# Substitutions in a helical minibinder against an RNase H domain

A histidine, perched in a short loop between two β-strands, marked one edge of the site on the target, an RNase H type-1 domain-containing protein from Lactobacillaceae. The binder was a 66-residue minibinder with two helices. No binding was measured, and all structures and effects described here came from a model that predicts protein structure.

Target sequence: MYTLYTDAATQPQTGLSAGGILIIHDHQQTQVKTTLQATTNHQAEFETARIGFERLLAVVTDPAQATVLFYTDSQLVSDSLAKHYAKHYQSLVDALLQAQAPFQLVLTQWVPEKQNQGAHTLANQALHSAEGFK

Starting binder: REESDESLRDKLREMLEEFREEFEWIREQNREGSGDDEEEEEDERMFWSILLRLLERLFRRFLRRR

Predicted complex (target, then binder):
Amino acid sequence: MYTLYTDAATQPQTGLSAGGILIIHDHQQTQVKTTLQATTNHQAEFETARIGFERLLAVVTDPAQATVLFYTDSQLVSDSLAKHYAKHYQSLVDALLQAQAPFQLVLTQWVPEKQNQGAHTLANQALHSAEGFK
Amino acid sequence: REESDESLRDKLREMLEEFREEFEWIREQNREGSGDDEEEEEDERMFWSILLRLLERLFRRFLRRR
């Protein structure tokens, strides 16, 4: 069983975005920080989630027998995955669903931001690193 | 008495045990920061909600296989 937390941070003035990814398995944590192509917070949440599943796939021995508990504080991501639909973000939902496809079972759980602090901290750290001074 | 039924029961039990162990471990990591009664109640509700949804997903897979 694998546990995945993702969160994104976006600087609204510049559109710079970064993501935080926390993978938990066998009482071990893998922390990932990444920059993103997304320029809005909603796009960044989808992109970070996709990258989270791609990074998880790279470390899972047998994804066809793996269960993934995916935690997000984005209601949009959670609802879109449940419905396989997002009016304005369909291509992002499709890419995320495709990244989940190799796994036997993916369960998405929405959590309030206070219960996603690990991924949130990683996302902010990644954003600060990308925001260097002039 | 099919091997698939016994294998599936064992797989279900293993998955639920793994979920419980990992959830309790994550909760213990977070408990060091703050452990008030409201936080514990929220964790318990989340545990049961996830458990029921996991069982529902596994049960639907059983029905489709029939």

At the start, helix 1 lay against target M1, T3, I24, H27, Q29, T67 and L69, while helix 2 ran along target Q104 to V111 and reached target L69 and Y71. Each round applied substitutions to the best design so far, the incumbent, and was judged against it. All substitutions were in the binder, and residues belong to the binder unless marked as the target's.

## 1. K11R, M15V and R61Q

In helix 1, K11 grazed target Q65 and M15 rested on target T67; in helix 2, R61 lay against target Q104. The variant was expected to be a stronger binder and became the incumbent.

R11 hydrogen-bonded to target Q104, and Q61 to that residue's backbone. V15 only brushed target M1, while E22 gained contact with target H27. The new hydrogen bonds may have secured this end of the interface, although no substitution could be credited individually.

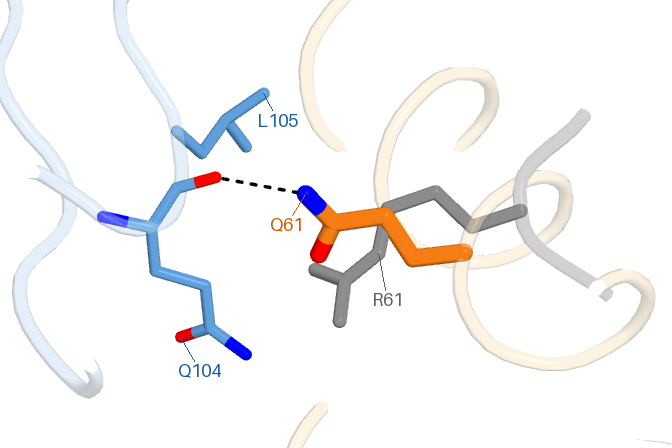
R61Q beside target Q104 and L105, with the old side chain in gray, the new one in orange and target residues in blue. Dashes in these pictures mark polar contacts in a single prediction; the text goes by what most predictions agree on, which may be fewer bonds.

## 2. D43W

D43, in helix 2, had no lasting contact with the target. With tryptophan there, the design was expected to be a stronger binder, and it was carried forward.

W43 made no lasting contact either. Elsewhere, E22 settled against target I24 and M46 left target V111. Removing a charge from an acidic stretch may have steadied the helix, but the contacts offered no clear explanation.

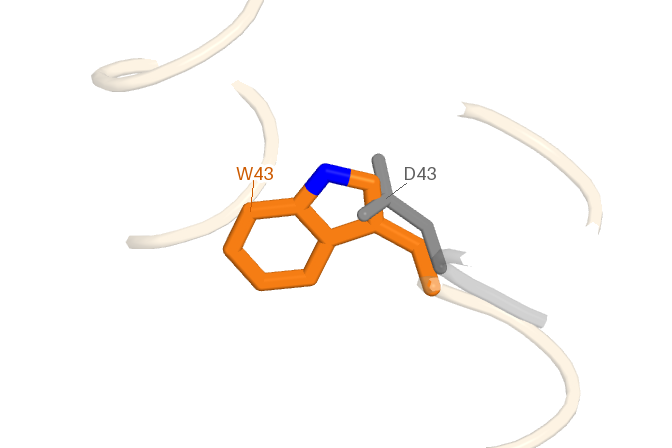
D43W, with no target residue near enough to be drawn.

## 3. W25Y, D37E and I50V

W25 in helix 1 spanned target I24, H27 and Q29. In helix 2, D37 was clear of the target, and I50 sat against target L69, Y71 and Q109. The result was expected to be a weaker binder and was set aside.

Y25 hydrogen-bonded to the backbone of target H27 but lost target Q29, V50 lost target L69, and E37 remained free. E22 also moved from target I24 and H27 toward target D26, a like charge. Either the reduced packing or this shift could have been responsible.

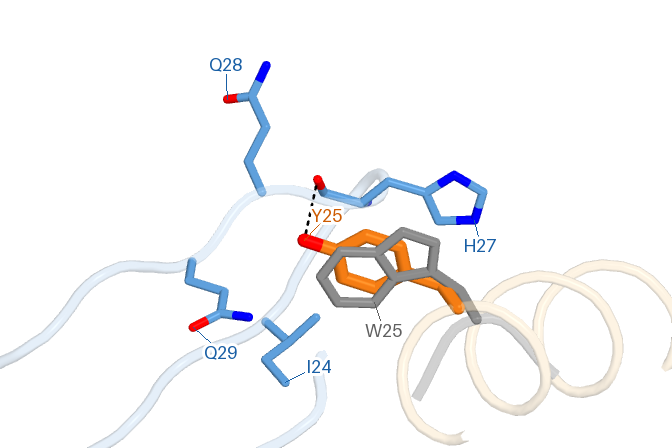
W25Y with target I24, H27, Q28 and Q29.

## 4. W25Y

Here tyrosine alone replaced W25, whose indole covered target I24, H27 and Q29. The model pointed to a weaker binder, so tryptophan stayed.

The smaller ring again bonded to the backbone of target H27 and fell short of target Q29. E22 again gave up target I24 and H27, bonding instead to the backbone of the acidic target D26. W25Y was thus sufficient for the rearrangement, which probably cost more in this design than the new bonds returned.

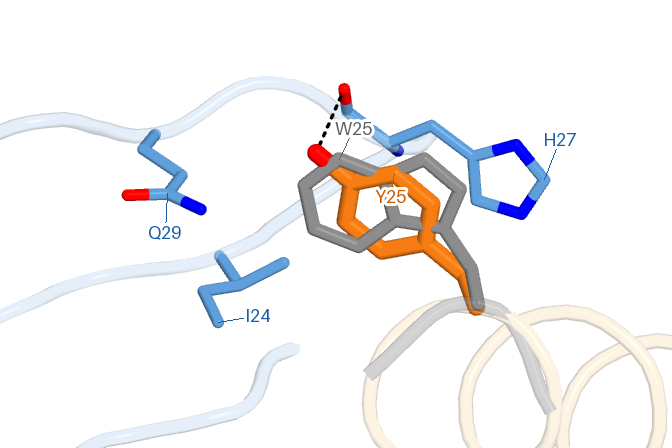
W25Y with target I24, H27 and Q29.

## 5. E17D and R31Y

Neither E17 nor R31, both in helix 1, touched the target consistently. The pair was expected to give a weaker binder and was not kept.

The new residues were equally detached, so contacts did not account for the change. One possibility was a less stable helix, since aspartate and tyrosine favor helices less than the residues they replaced.

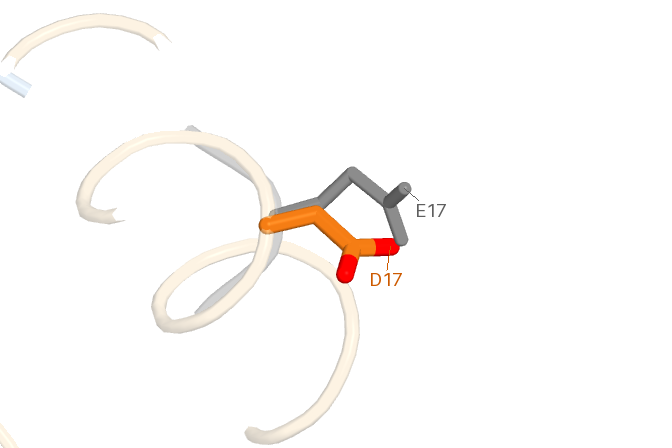
E17D, with no target residue in drawing range.

## 6. S34G

S34 lay in the loop between the helices, without a persistent target contact. The glycine variant was expected to be a comparable binder, and the incumbent stood.

G34 also stayed off the target, consistent with a linker position that had little use for the serine hydroxyl.

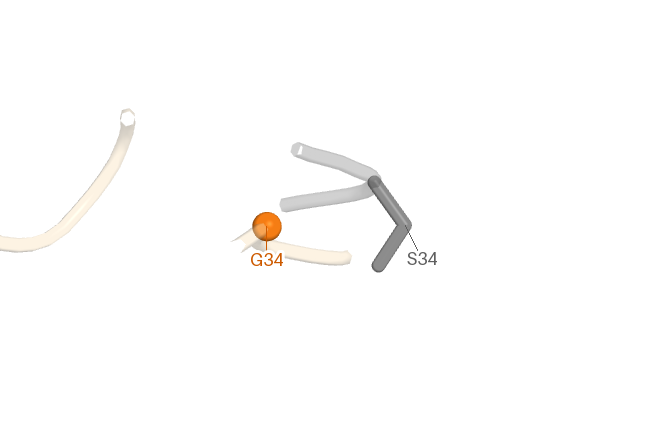
S34G, with the old binder laid onto the new pose and no target residue close enough to show.

## 7. V15F, M46R and L58F

V15 lightly touched target M1 and T67. On helix 2, M46 lay against target Q109 and L58 against target L105. A much weaker binder was expected, and the variant was discarded.

The model could not place it reliably, leaving no new contacts to interpret. The phenylalanines may have crowded the interface, or arginine may have been ill suited to the neighborhood of target V111; the round could not separate these causes.

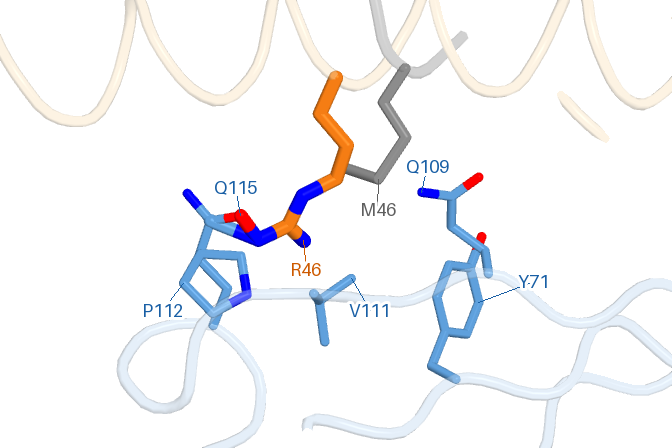
M46R with target Y71, Q109, V111, P112 and Q115.

## 8. E18Y

E18, in helix 1, rested against target M1 and hydrogen-bonded to its backbone. This single substitution was expected to make a much weaker binder and was rejected.

No dependable pose emerged. Either the hydrogen bond had been important, or a rigid aromatic ring could not be accommodated beside the target's N-terminus.

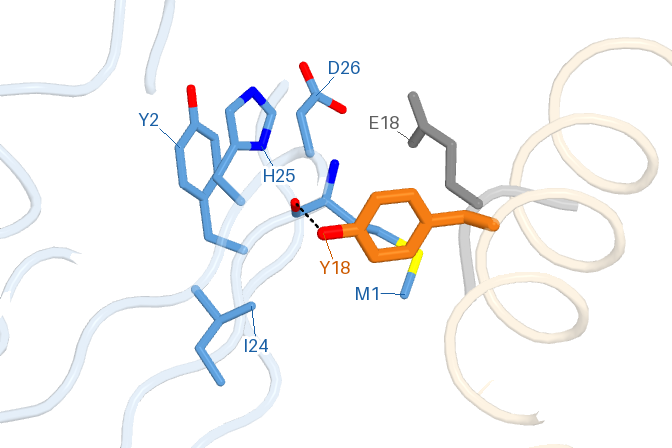
E18Y with target M1, Y2, I24, H25 and D26.

## 9. E18A

The same glutamate, with its packing and hydrogen bond to target M1, was next trimmed to alanine. The prediction was for a binder of similar strength, and E18 was retained.

A18 merely brushed target M1. The hydrogen bond therefore appeared dispensable here, making bulk the likelier problem with tyrosine.

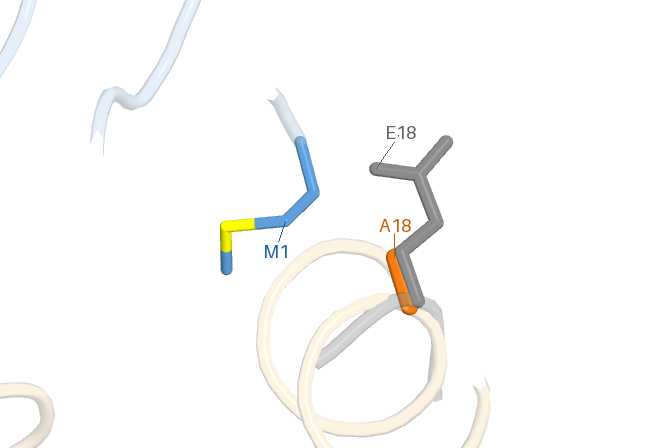
E18A beside target M1.

## 10. W25H, M46N and I50N

W25 contacted target I24, H27 and Q29; M46 met target Q109; and I50 lay against target L69, Y71 and Q109. The variant was expected to be a far weaker binder and went no further.

Its position on the target was uncertain. All the replacements were more polar, and they probably removed hydrophobic packing from both helices at once, though their separate effects were unknown.

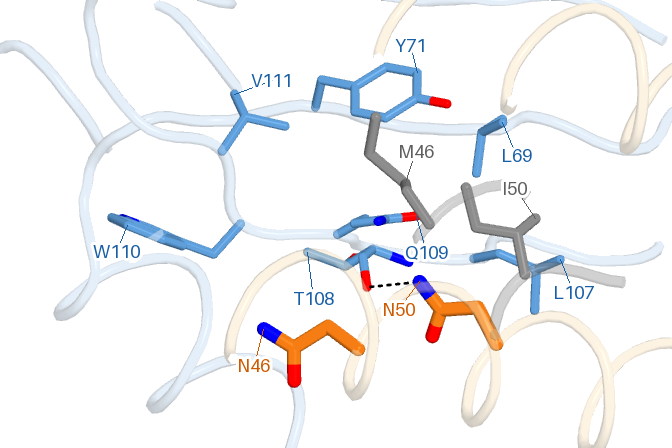
I50N and M46N with target L69, Y71, L107, Q109 and V111.

## 11. E18K and L54R

E18 was hydrogen-bonded to the backbone of target M1, and L54 in helix 2 rested on target L107. Together, the substitutions were expected to yield a much weaker binder, leaving the incumbent in place.

The complex could not be modelled with confidence. Arginine would have pressed a charge against a hydrophobic leucine, while lysine near the target's N-terminal amine might also have been unfavorable.

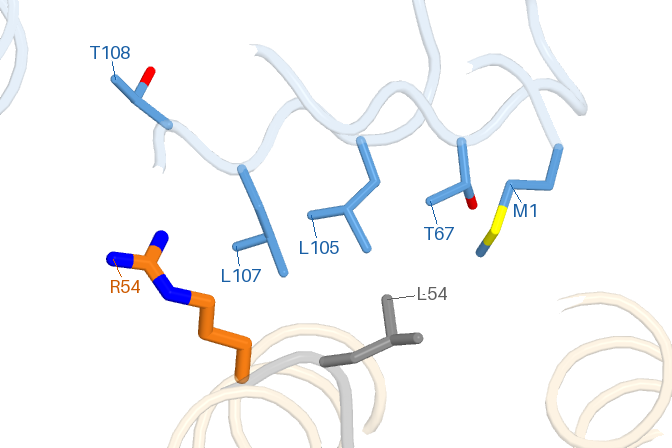
L54R with target M1, T67, L105, L107 and T108, the variant laid onto the earlier design's pose.

## 12. M46L and I50V

These positions lay a turn apart on helix 2, with M46 against target Q109 and I50 against target L69, Y71 and Q109. The design was expected to be a stronger binder, and it replaced the incumbent.

L46 reached target Y71 and V111 as well as Q109. V50 kept target Y71 and Q109 but released L69. The branched leucine plausibly filled this patch better than methionine, perhaps with room made by valine, but it was never tested alone.

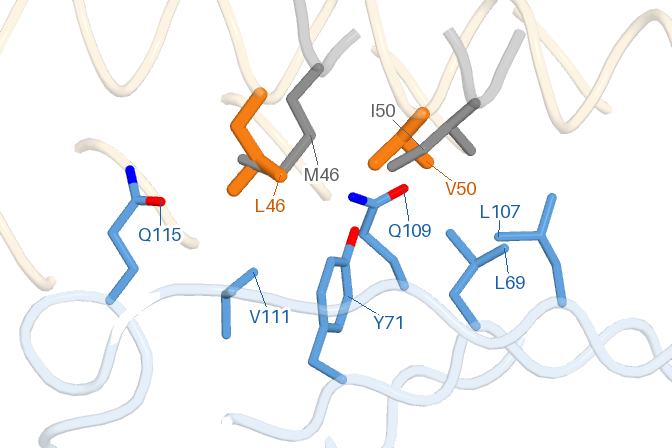
I50V and M46L with target L69, Y71, L107, Q109, V111 and Q115.

## 13. E22N, I26Q and W43S

E22 lay along target I24, H25 and H27, hydrogen-bonding to both the side chain and backbone of the last. I26 rested on target T3 and I24, and W43 skimmed target Q115. The expectation was a much weaker binder, and none of the substitutions was adopted.

N22 made only glancing contacts, Q26 traded target T3 for packing and a hydrogen bond with target Y5, and S43 still skimmed target Q115. E21 lost its backbone hydrogen bond to target H27, and V50 left target Y71. A loosened hold on the histidine loop was a plausible cause.

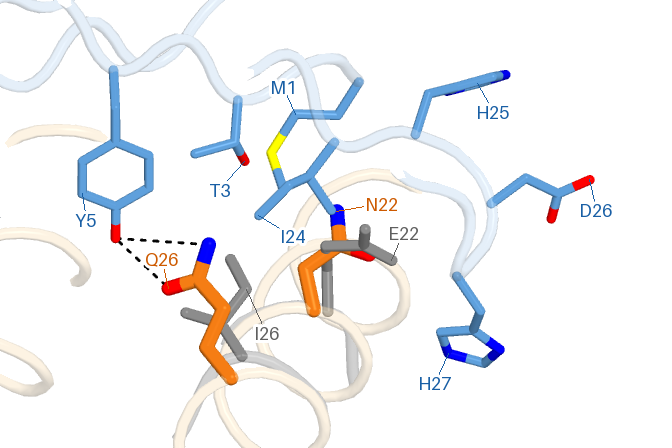
E22N and I26Q with target T3, Y5, I24, H25, D26 and H27.

## 14. F47Y and R65A

In helix 2, F47 had no regular target partner and R65 only grazed target Q104. The variant was expected to be about as strong a binder as the incumbent, which remained.

Neither new residue engaged the target, suggesting that the arginine's faint contact had contributed little.

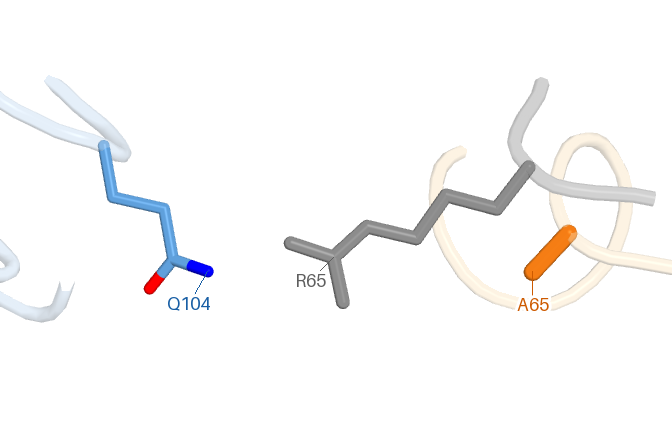
R65A near target Q104.

## 15. W25Y and R66Q

W25 still spanned target I24, H27 and Q29, while the terminal R66 was free of the target. This time the expected binding strength was essentially unchanged, and the incumbent was kept.

Y25 again lost target Q29 and bonded to the backbone of target H27, with E22 drifting toward target D26. Q66 stayed free. The repacked helix 2 or R66Q may have offset the earlier penalty, but the contacts did not show why the outcome differed.

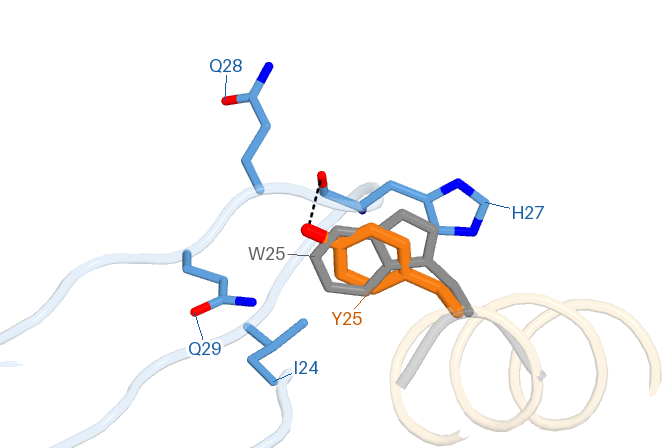
W25Y with target I24, H27, Q28 and Q29.

## 16. F19A, F23V and I26K

Along helix 1, F19 lay against target M1 and L69, F23 brushed target Y71, and I26 met target T3 and I24. The triple variant was expected to be a far weaker binder and was dropped.

The model found no convincing arrangement. Removing the aromatic rings and adding a charge probably dismantled the helix's hydrophobic face, although no single substitution could be blamed.

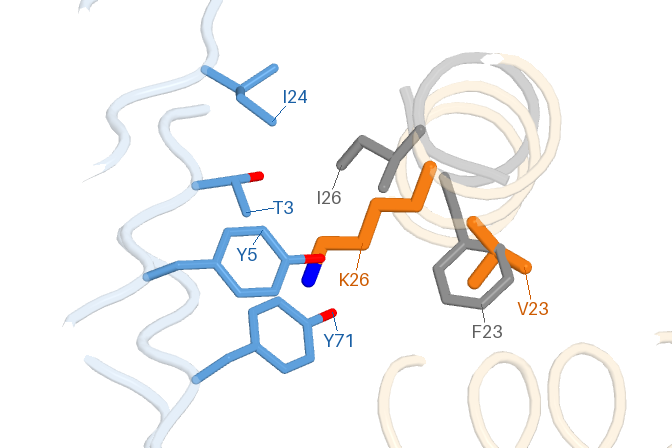
I26K and F23V with target T3, Y5, I24 and Y71, the variant superimposed on the earlier design's pose.

## 17. R11E and L54Q

R11 by now only grazed target Q104, whereas L54 remained against target L107. A much weaker binder was predicted, and the incumbent held.

The binding pose was again unresolved. Both polar replacements of L54 had accompanied large losses, suggesting a need for a hydrophobic side chain, though the charge reversal at binder position 11 could also have contributed.

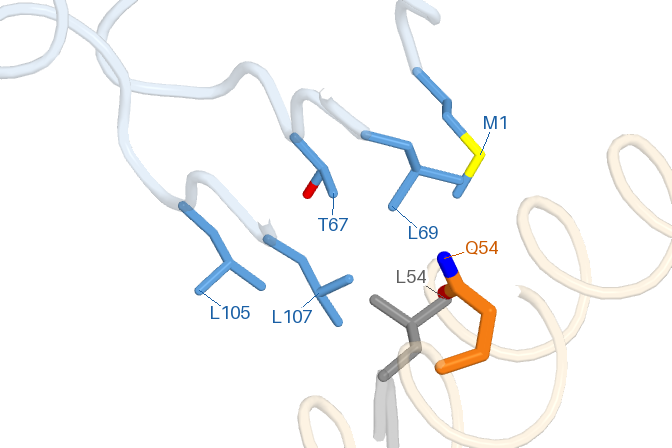
L54Q with target M1, T67, L69, L105 and L107, the variant placed on the earlier design's pose.

## 18. E18A, W25Y and W43F

E18 rested on target M1, near the like-charged target D26. W25 covered target I24, H27 and Q29, and W43 lightly touched target Q115. The combination was expected to be a much weaker binder and was not retained.

A18 and F43 made only faint contact with target M1 and Q115, respectively. Y25 repeated its earlier pattern, and E22 again left target I24 and H27. Small costs may have compounded, or W43 may have mattered more than its contacts implied.

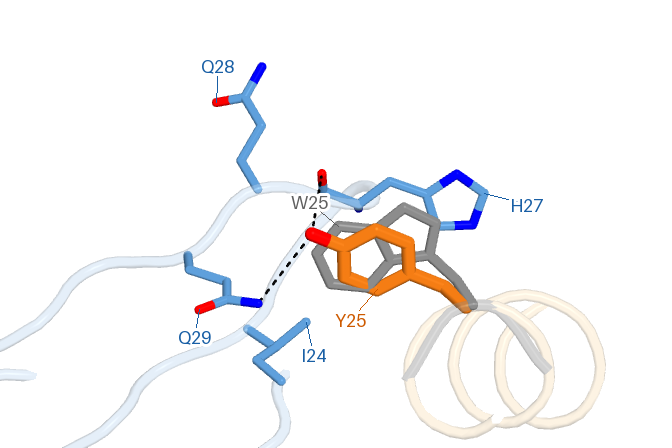
W25Y with target I24, H27, Q28 and Q29.

## The final design and what the predictions favored

The best design came from round 12 and carried K11R, M15V, D43W, M46L, I50V and R61Q. Its interface was modelled with confidence, and it was expected to be a much stronger binder than the starting design.

Final binder: REESDESLRDRLREVLEEFREEFEWIREQNREGSGDDEEEEEWERLFWSVLLRLLERLFRQFLRRR

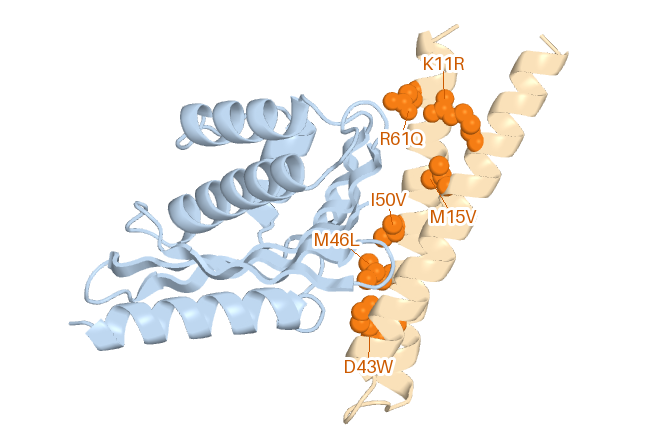
The final complex, with the target in pale blue, the binder in pale orange and side chains that differ from the start as orange spheres.

On helix 1, the predictions favored W25 across target I24, H27 and Q29, with E22 hydrogen-bonded to target H27 and kept away from target D26. Hydrophobic F19 and I26 covered target M1, L69, T3 and I24.

On helix 2, they favored aliphatic side chains: L46 and V50 at target Y71 and Q109, L54 at target L107, and L58 at target L105. R53, R57 and Q61 hydrogen-bonded to the backbone of target T108, V106 and Q104, respectively, and E42 formed a salt bridge with target K114, although none of these was tested alone. Tryptophan was preferred to aspartate at binder position 43, for reasons the contacts left open.

The predictions argued against an aromatic ring at binder position 18 and, depending on context, a smaller ring at 25. Above all, though the evidence came from combined substitutions, they disfavored polar or charged residues at binder positions 26, 46, 50 and 54, where the target called for hydrophobic packing.